Student: The target is dihydrofolate reductase: MVELVSVAAVADNGVIGDDGELPWPSIPEDKRQYRDRTADHPVILGRTTFESMLDDLPGSAQIVLSRSVDSVEVDSARVAADVDEAVAIAESLDADTAYVIGGGAIYELFQPHVDRMALSRVHGEYEGDTTYPDWDEADWELIESTEYDRFTLEEWVRVDGEDDAEDADDPDDLTGAS

The starting antibody Fv is: VH: QVQLQESGPGLVKPSETLSLTCTVSGFSVTKRNWHWVRQAPGKGLEWLGVINFSGSTHYNTPFTSRLTISVDTSKNQFSLKLSSVTAADTAVYYCARSRAGAFDHWGQGTLVTVSS VL: EIVLTQSPDFQSVTPKEKVTITCRASQSVSSFLHWYQQKPDQSPKLLIKHATTLESGIPSRFSGSGSGTDFTLTINSLEAEDAATYYCQQSRRFPFTFGQGTKLEIK

Folding the sequences together gives this model.
Amino acid sequence: MVELVSVAAVADNGVIGDDGELPWPSIPEDKRQYRDRTADHPVILGRTTFESMLDDLPGSAQIVLSRSVDSVEVDSARVAADVDEAVAIAESLDADTAYVIGGGAIYELFQPHVDRMALSRVHGEYEGDTTYPDWDEADWELIESTEYDRFTLEEWVRVDGEDDAEDADDPDDLTGAS
Amino acid sequence: QVQLQESGPGLVKPSETLSLTCTVSGFSVTKRNWHWVRQAPGKGLEWLGVINFSGSTHYNTPFTSRLTISVDTSKNQFSLKLSSVTAADTAVYYCARSRAGAFDHWGQGTLVTVSS
Amino acid sequence: EIVLTQSPDFQSVTPKEKVTITCRASQSVSSFLHWYQQKPDQSPKLLIKHATTLESGIPSRFSGSGSGTDFTLTINSLEAEDAATYYCQQSRRFPFTFGQGTKLEIK
């Protein structure tokens, strides 16, 4: 089972992009963290994001979401039409973890499916046309927080379903997949 | 049916280590996040720290040098050690479980008095 | 560290009145704000989670509202058993923090 993890830099007001670019000046520490995190794992991204990174592709493989093309001209890249196909490709690569790296439409598409979020909360508010998808705080728990000069790196984990919340009232049903 | 119960000495001498154990029944200590919270007599609630299901710990700032939270999965317990105690550490100590940041289950609390 | 400031510190109320308690955060906690009731010599009890969600088994006269920095706990028709101290708590950032508490007394 492949663990899906969204990786994003998000301003205080939720903005992640403006006219196809990051709205803030370069943050080398965040870029290094991002590259180190993804280096030995497949990344899942949209076609536009993929094309913007052709000079320096992240991850050990690129799983490009597209319904308009069947293939791309990069040996490390694979095309997936939807979430299920992207996961299947990651499994065929023997990956334990795949990182969802955007853009905005891809974050939204994968949000119901990701197990963790690694969010670089860029300090301050920025103007932009693209935001990180909303997420329900009841479904997520903060497990790590690291302060940097220009951002706070947060690790969030999806809380097990409502069945685990109800385990407080029904402990004897632990023998099944309840 | 999830139940948490604090245990440990109710009296601790100054400069010694306060040691408490929370026994969890009806739920695995490996699946959620487990906290210690205290309340000095007549005062409000003070969060001490957490051990996450991943084994990660976070401690409130005044306690980072004195507090250790650990888990014993074989006994389904988690524990608190607070070193170098003073009278200011006299409080009722609660263990608690969190789900998505909310403390949905609490122990009954145990009073620990620091006195010579 | 996120400071939570509750208002009022104390309130004396009569049964059946509407009671409002506020919690103000020093920086945004989004909806990671929770409310607890504590009666004398008892453990705290979760009332409201994630700003607005009523915990199972809590009477519907309790409700929560707000997001970001300003939050409110409302008791729409106070009952005598509601005399207690109420706390807000945030879980948006470590360290987790509590408000200083609001004590409600029955006249």

Tutor: All structures here are modeled, and the binding effects estimated from them have not been tested experimentally.

Student: Numbering each chain sequentially, with H: for heavy and L: for light, what happens to binding with H:Ser56Gly?

Tutor: Predicted binding stays put. Serine hydrogen-bonds to target Glu144, while glycine hardly reaches it, so that bond seems dispensable. The starting sequence remains the working design.

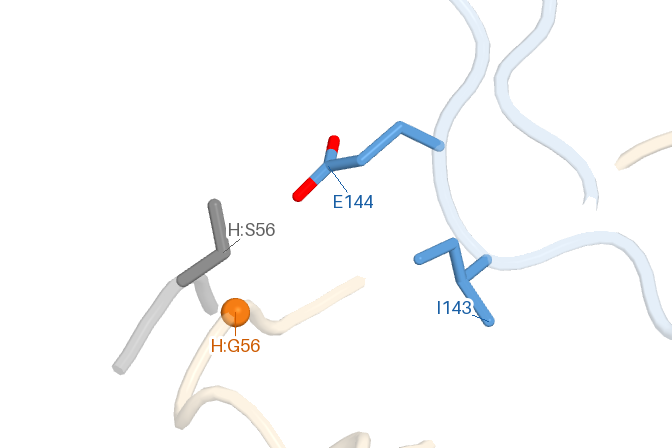
H:Ser56Gly beside target Ile143 and Glu144, with the old side chain gray, the new one orange and the target blue. Dashes in these pictures mark polar contacts in a single prediction; a bond that most other predictions lack is treated as absent in the text.

Student: What's the binding outcome of H:Arg99Tyr?

Tutor: A large predicted reduction. This CDR-H3 arginine rests against target Val159 and hydrogen-bonds to the backbone of target Asp160. The mutant cannot be placed reliably, but a flexible, positive side chain plausibly suits this acidic loop better than a neutral ring. Arginine stays.

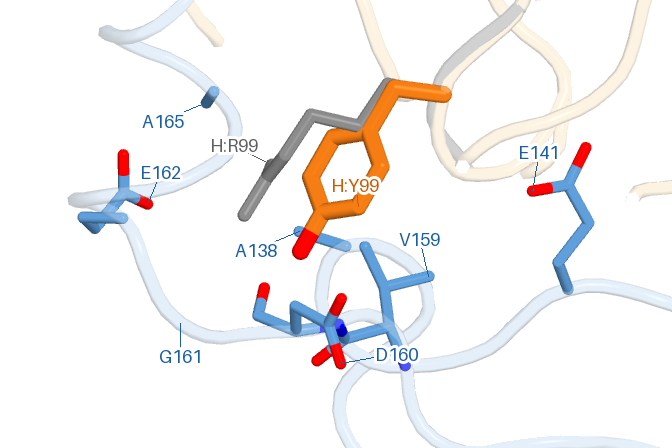
H:Arg99Tyr overlaid on the earlier pose, near target Val159, Asp160 and Gly161.

Student: How does H:His105Ile compare with the working design in affinity?

Tutor: It matches it closely in the prediction. Neither residue makes a lasting target contact from this end of CDR-H3, and the change is not kept.

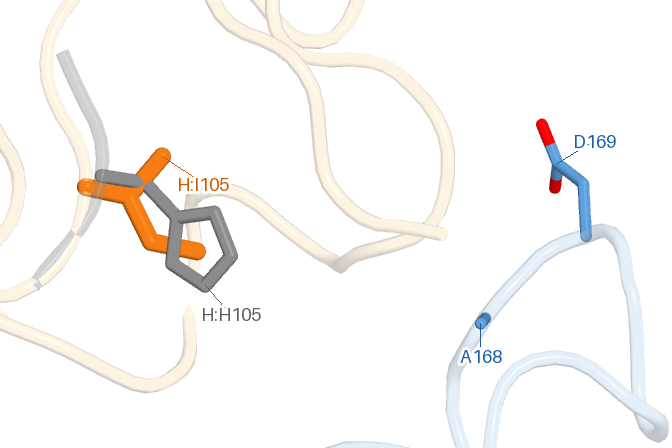
H:His105Ile with target Ala168 and Asp169.

Student: How would you describe the impact of H:Ala100Lys?

Tutor: Strongly negative, the model predicts. This CDR-H3 alanine nestles against target Ala138, and its backbone hydrogen-bonds to target Glu141. The mutant has no dependable binding geometry. Lysine may be too long to fit, however attractive the nearby acids, so alanine remains.

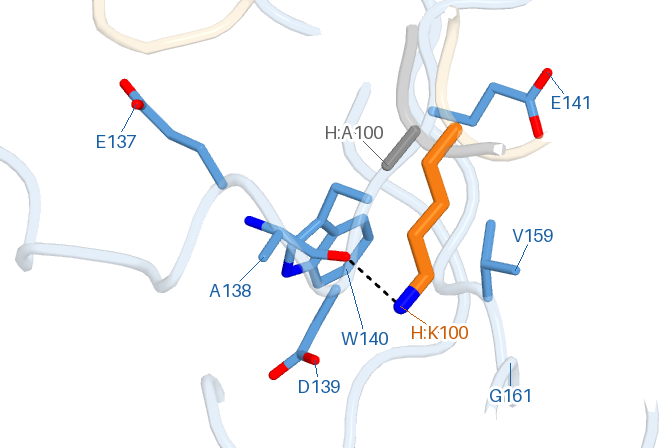
H:Ala100Lys near target Ala138, Asp139 and Glu141.

Student: After H:Gly101His, how well does the antibody bind?

Tutor: It is expected to bind far less well. Glycine only grazes target Glu141, and with histidine the antibody's placement becomes uncertain. CDR-H3 may need glycine's small size or backbone freedom, and the change is dropped.

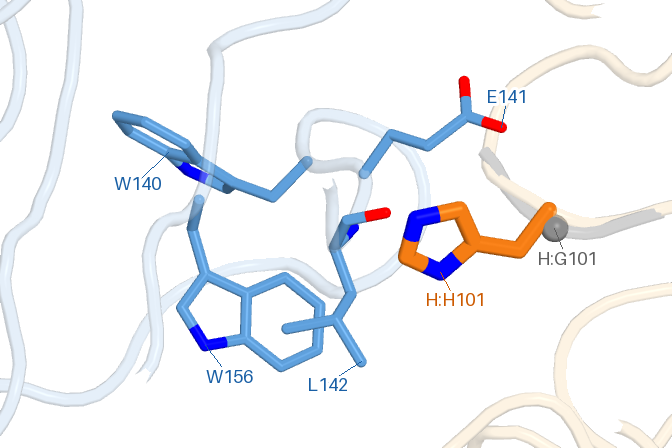
H:Gly101His overlaid on the earlier pose, near target Trp140, Glu141 and Leu142.

Student: What happens to binding if I introduce H:Ser56Ala?

Tutor: Predicted binding decreases, so serine stays. Alanine loses the hydrogen bond to target Glu144, but glycine loses it too without a penalty. Perhaps glycine's flexibility compensates in this CDR-H2 turn, whereas alanine offers neither that freedom nor a hydroxyl.

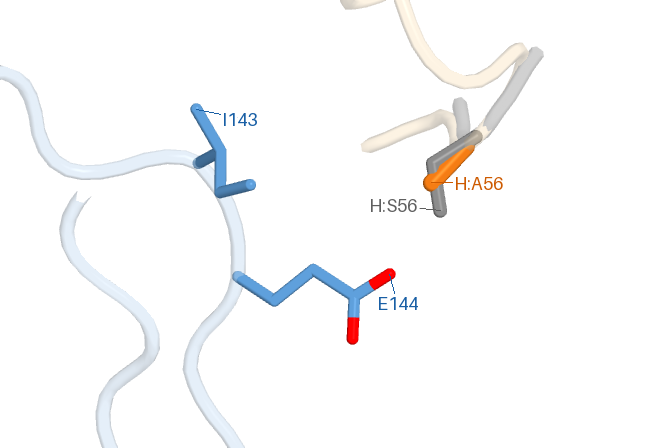
H:Ser56Ala beside target Ile143 and Glu144.

Student: What's the outcome of H:Ser54Tyr?

Tutor: A predicted improvement. Serine makes no stable target contact here in CDR-H2, while tyrosine reaches target Ile143 and Val157. Its ring likely covers hydrophobic strand surface that serine leaves exposed. This mutant becomes the working design.

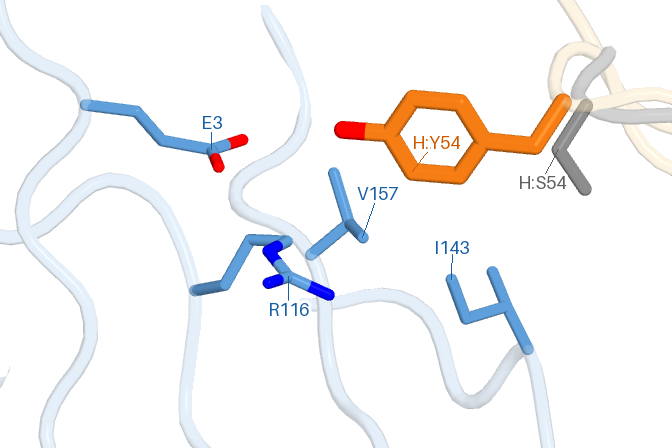
H:Ser54Tyr with target Ile143 and Val157.

Student: How does H:Ala100Pro compare with that design?

Tutor: It falls far short in predicted affinity and is set aside. Proline lies against target Trp140, Glu141 and Val159 instead of Ala138, and the backbone bond to Glu141 disappears, plausibly because proline has no amide hydrogen to donate. The light chain also loses packing against target Trp135 and Glu137.

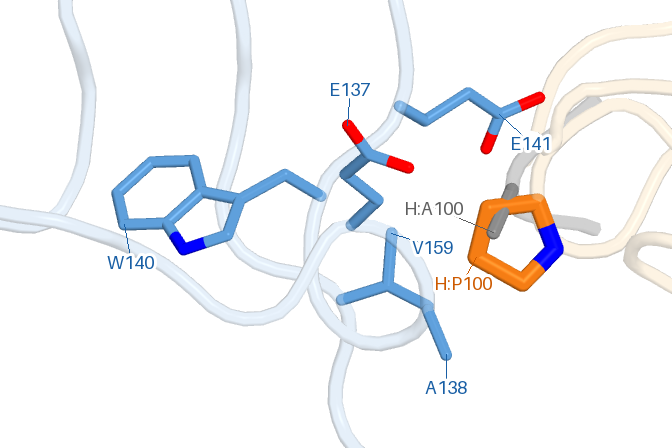
H:Ala100Pro among target Ala138, Trp140, Glu141 and Val159.

Student: What impact does H:Phe53Ile have?

Tutor: A positive one, by prediction. Both CDR-H2 side chains contact target Val157. With isoleucine, the H:Gly101 backbone gains a hydrogen bond to target Glu141, H:Asn33 loses its own bond to that glutamate, and H:Tyr54 leaves target Val157. The smaller, branched side chain may let the loops settle more favorably. The change carries forward.

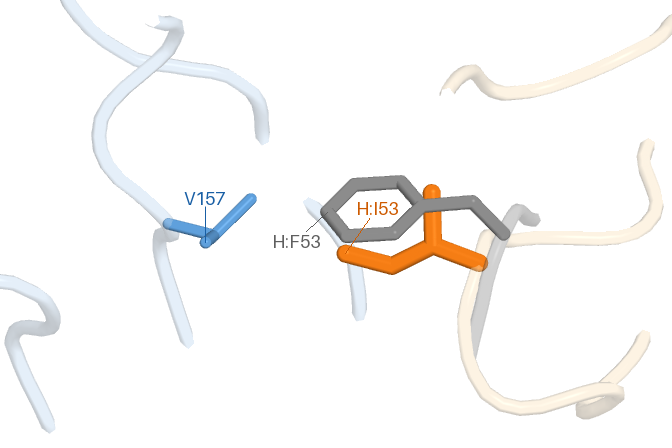
H:Phe53Ile beside target Val157.

Student: After H:Trp34Arg, how well does it bind?

Tutor: Better than before, the model suggests, and the change joins the working design. Neither residue holds a target contact from this CDR-H1 position, so the contacts don't explain the gain.

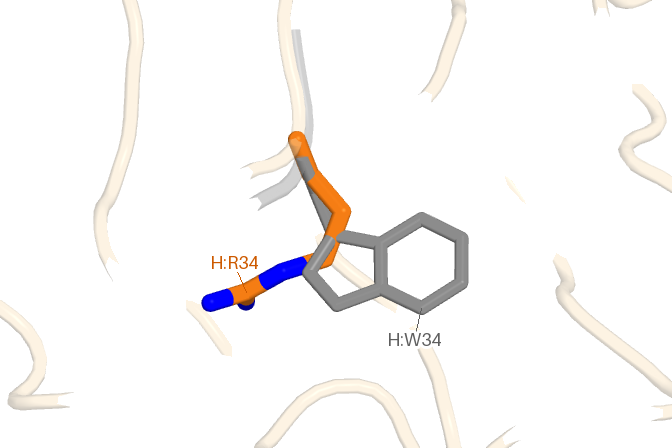
H:Trp34Arg, with no target residue near enough to draw.

Student: What happens to binding with H:Tyr54Ser?

Tutor: Predicted binding decreases sharply. Restoring serine removes the ring's packing against target Ile143, and H:Asn52 loses a hydrogen bond to target Glu144, although H:Asn33 regains its bond to target Glu141. This supports the idea that covering Ile143 matters. Tyrosine is retained.

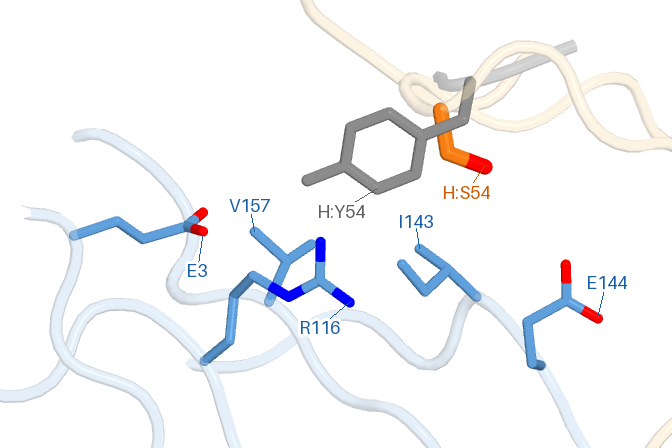
H:Tyr54Ser with target Ile143, Glu144 and Val157.

Student: What's the binding outcome of H:Asn33Lys?

Tutor: A large computed reduction. Like this CDR-H1 asparagine, lysine touches target Glu141 and bonds to the backbone of target Leu142, and it also reaches target Ile143. However, H:Asn52 and H:Ile53 lose their packing against target Ile143 and Val157, and H:Gly101 loses its bond to target Glu141. The longer side chain seems to displace its neighbors, so asparagine stays.

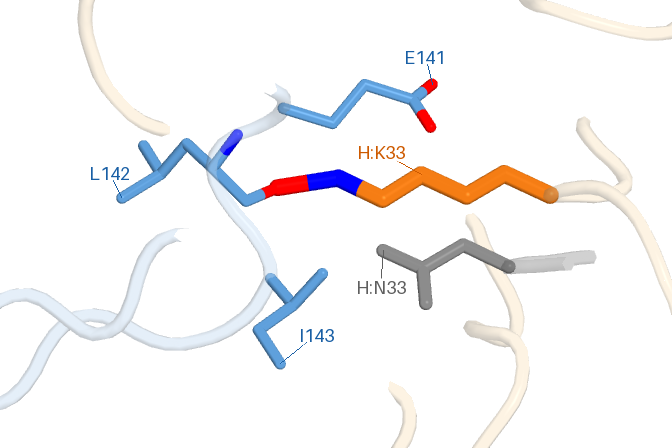
H:Asn33Lys beside target Glu141, Leu142 and Ile143.

Student: How does H:Ala100Trp compare with the working design?

Tutor: It is predicted to fall far short and is discarded. Alanine's fit against target Ala138 and Glu141 gives way to a complex that cannot be modeled with confidence. Together with lysine and proline, this suggests a need for a small residue with an ordinary backbone.

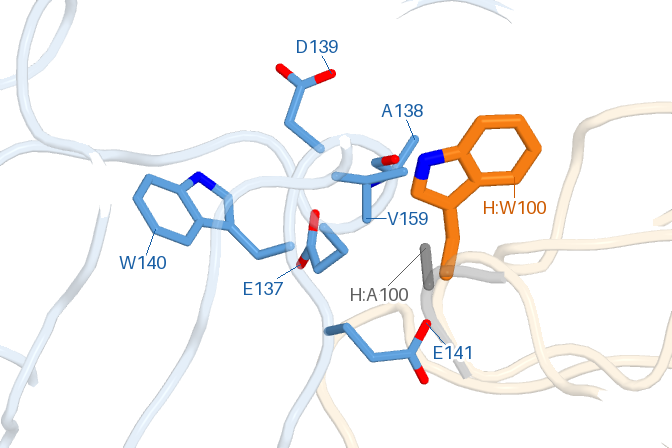
H:Ala100Trp overlaid on the earlier pose, near target Ala138, Trp140 and Glu141.

Student: How would you describe the impact of L:Phe32Leu?

Tutor: Negligible, as modeled. This CDR-L1 phenylalanine sits against target Trp135, Glu137 and Trp156, and leucine gives up only Trp135. L:His50 loses its packing against target Glu137, but L:Ser31 gains hydrogen bonds there and L:Arg93 settles against target Thr152. These shifts may balance out. Phenylalanine remains.

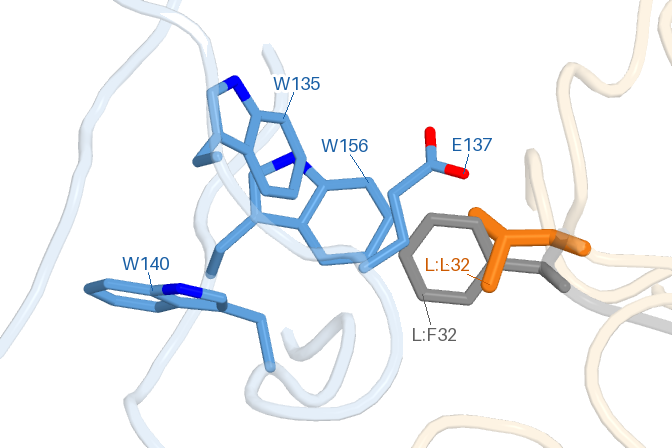
L:Phe32Leu among target Trp135, Glu137 and Trp156.

Student: After H:Asn52His, how well does it bind?

Tutor: Far less well, according to the prediction. This CDR-H2 asparagine hydrogen-bonds to target Glu144 and the backbone of target Ile143. Histidine still touches Ile143 but makes neither bond. H:Arg32 also loses its salt bridge to target Asp163, H:Asn33 its bond to target Leu142, and H:Ile53 its contact with target Val157. The ring probably cannot reproduce the compact amide's geometry, and asparagine is kept.

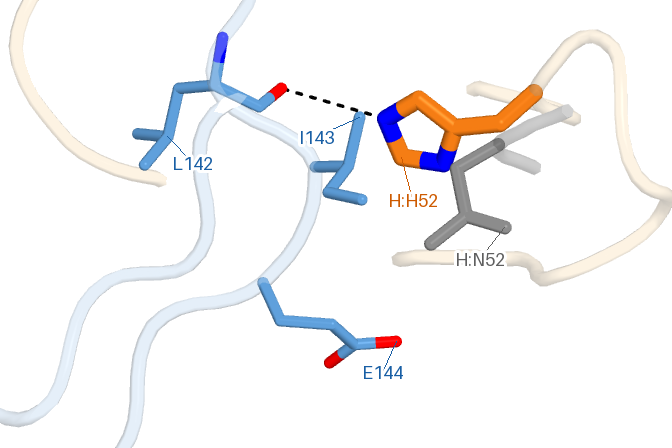
H:Asn52His beside target Leu142, Ile143 and Glu144.

Student: What happens if I introduce H:His58Tyr?

Tutor: Expected binding stays about level. This CDR-H2 histidine bonds to target Glu144 and the backbone of target Ile143, whereas tyrosine merely brushes target Ser145. H:Asn52, H:Ser56 and L:Ser30 lose hydrogen bonds too. In possible compensation, the L:Phe94 backbone bonds to target Ser145 and L:Arg93 leans on target Thr152. The working design keeps histidine.

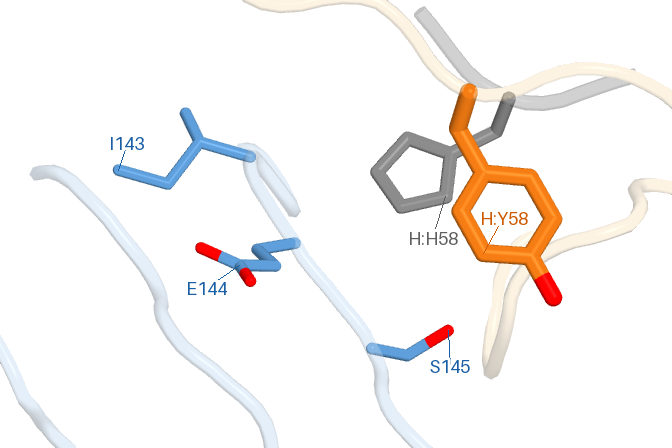
H:His58Tyr beside target Ile143, Glu144 and Ser145.

Student: What's the outcome of L:Phe94Val?

Tutor: A large reduction in predicted binding. This CDR-L3 phenylalanine covers target Leu142 and Ile143, while valine meets target Ser145 instead. L:Arg93 loses its salt bridge to target Glu154, though H:Asn33 gains a bond to target Glu141. Valine appears too short to span the hydrophobic patch, so phenylalanine stays.

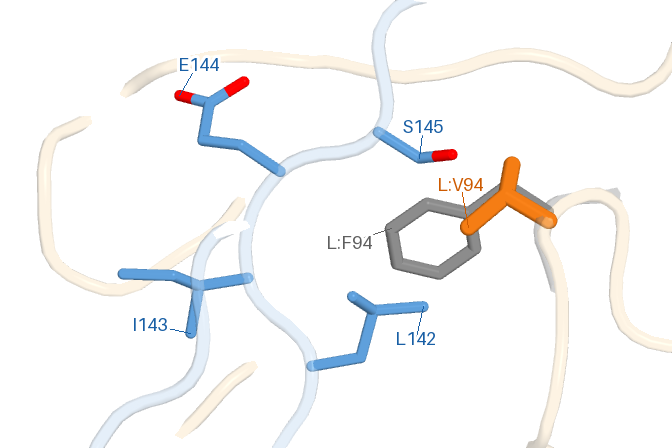
L:Phe94Val near target Leu142, Ile143 and Ser145.

Student: Which design is best overall?

Tutor: H:Trp34Arg/H:Phe53Ile/H:Ser54Tyr, which is predicted to bind far better than the start and has a confidently modeled interface: VH: QVQLQESGPGLVKPSETLSLTCTVSGFSVTKRNRHWVRQAPGKGLEWLGVINIYGSTHYNTPFTSRLTISVDTSKNQFSLKLSSVTAADTAVYYCARSRAGAFDHWGQGTLVTVSS VL: EIVLTQSPDFQSVTPKEKVTITCRASQSVSSFLHWYQQKPDQSPKLLIKHATTLESGIPSRFSGSGSGTDFTLTINSLEAEDAATYYCQQSRRFPFTFGQGTKLEIK

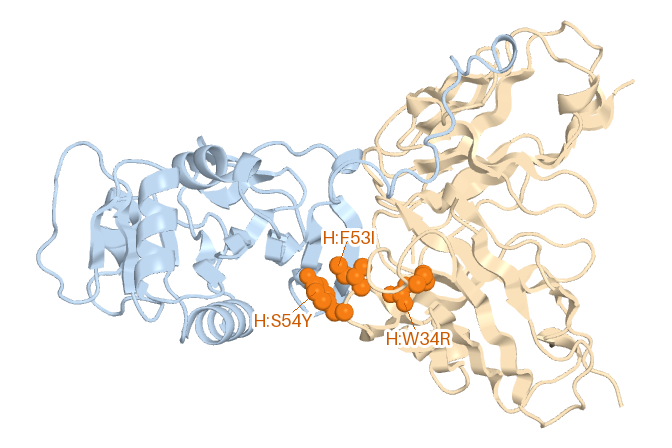
The final complex, with the target pale blue, the antibody pale orange and the side chains of H:Trp34Arg/H:Phe53Ile/H:Ser54Tyr as orange spheres.

Student: What does this target want from a binder?

Tutor: The predictions favor hydrophobic cover for target Leu142, Ile143 and Val157, from aromatic H:Tyr54 and L:Phe94 and branched H:Ile53. Along the target strand from Glu141 to Glu144, they favor the compact amides of H:Asn33 and H:Asn52, with small H:Ala100 and H:Gly101 bonding through their backbones.

They also prefer arginine to tyrosine at H:99, beside the acidic loop. H:Arg32, H:Arg97, L:Arg92 and L:Arg93 form salt bridges with target acids, though no mutant tests them directly, and H:Arg34 helps for reasons the contacts don't reveal.

Glycine at H:56, tyrosine at H:58, isoleucine at H:105 and leucine at L:32 are tolerated without gain, while alanine at H:56 is disfavored. Above all, the predictions argue against bulk at H:100 or H:101, proline at H:100, larger replacements for the interface asparagines, and trimming the rings that cover target Ile143.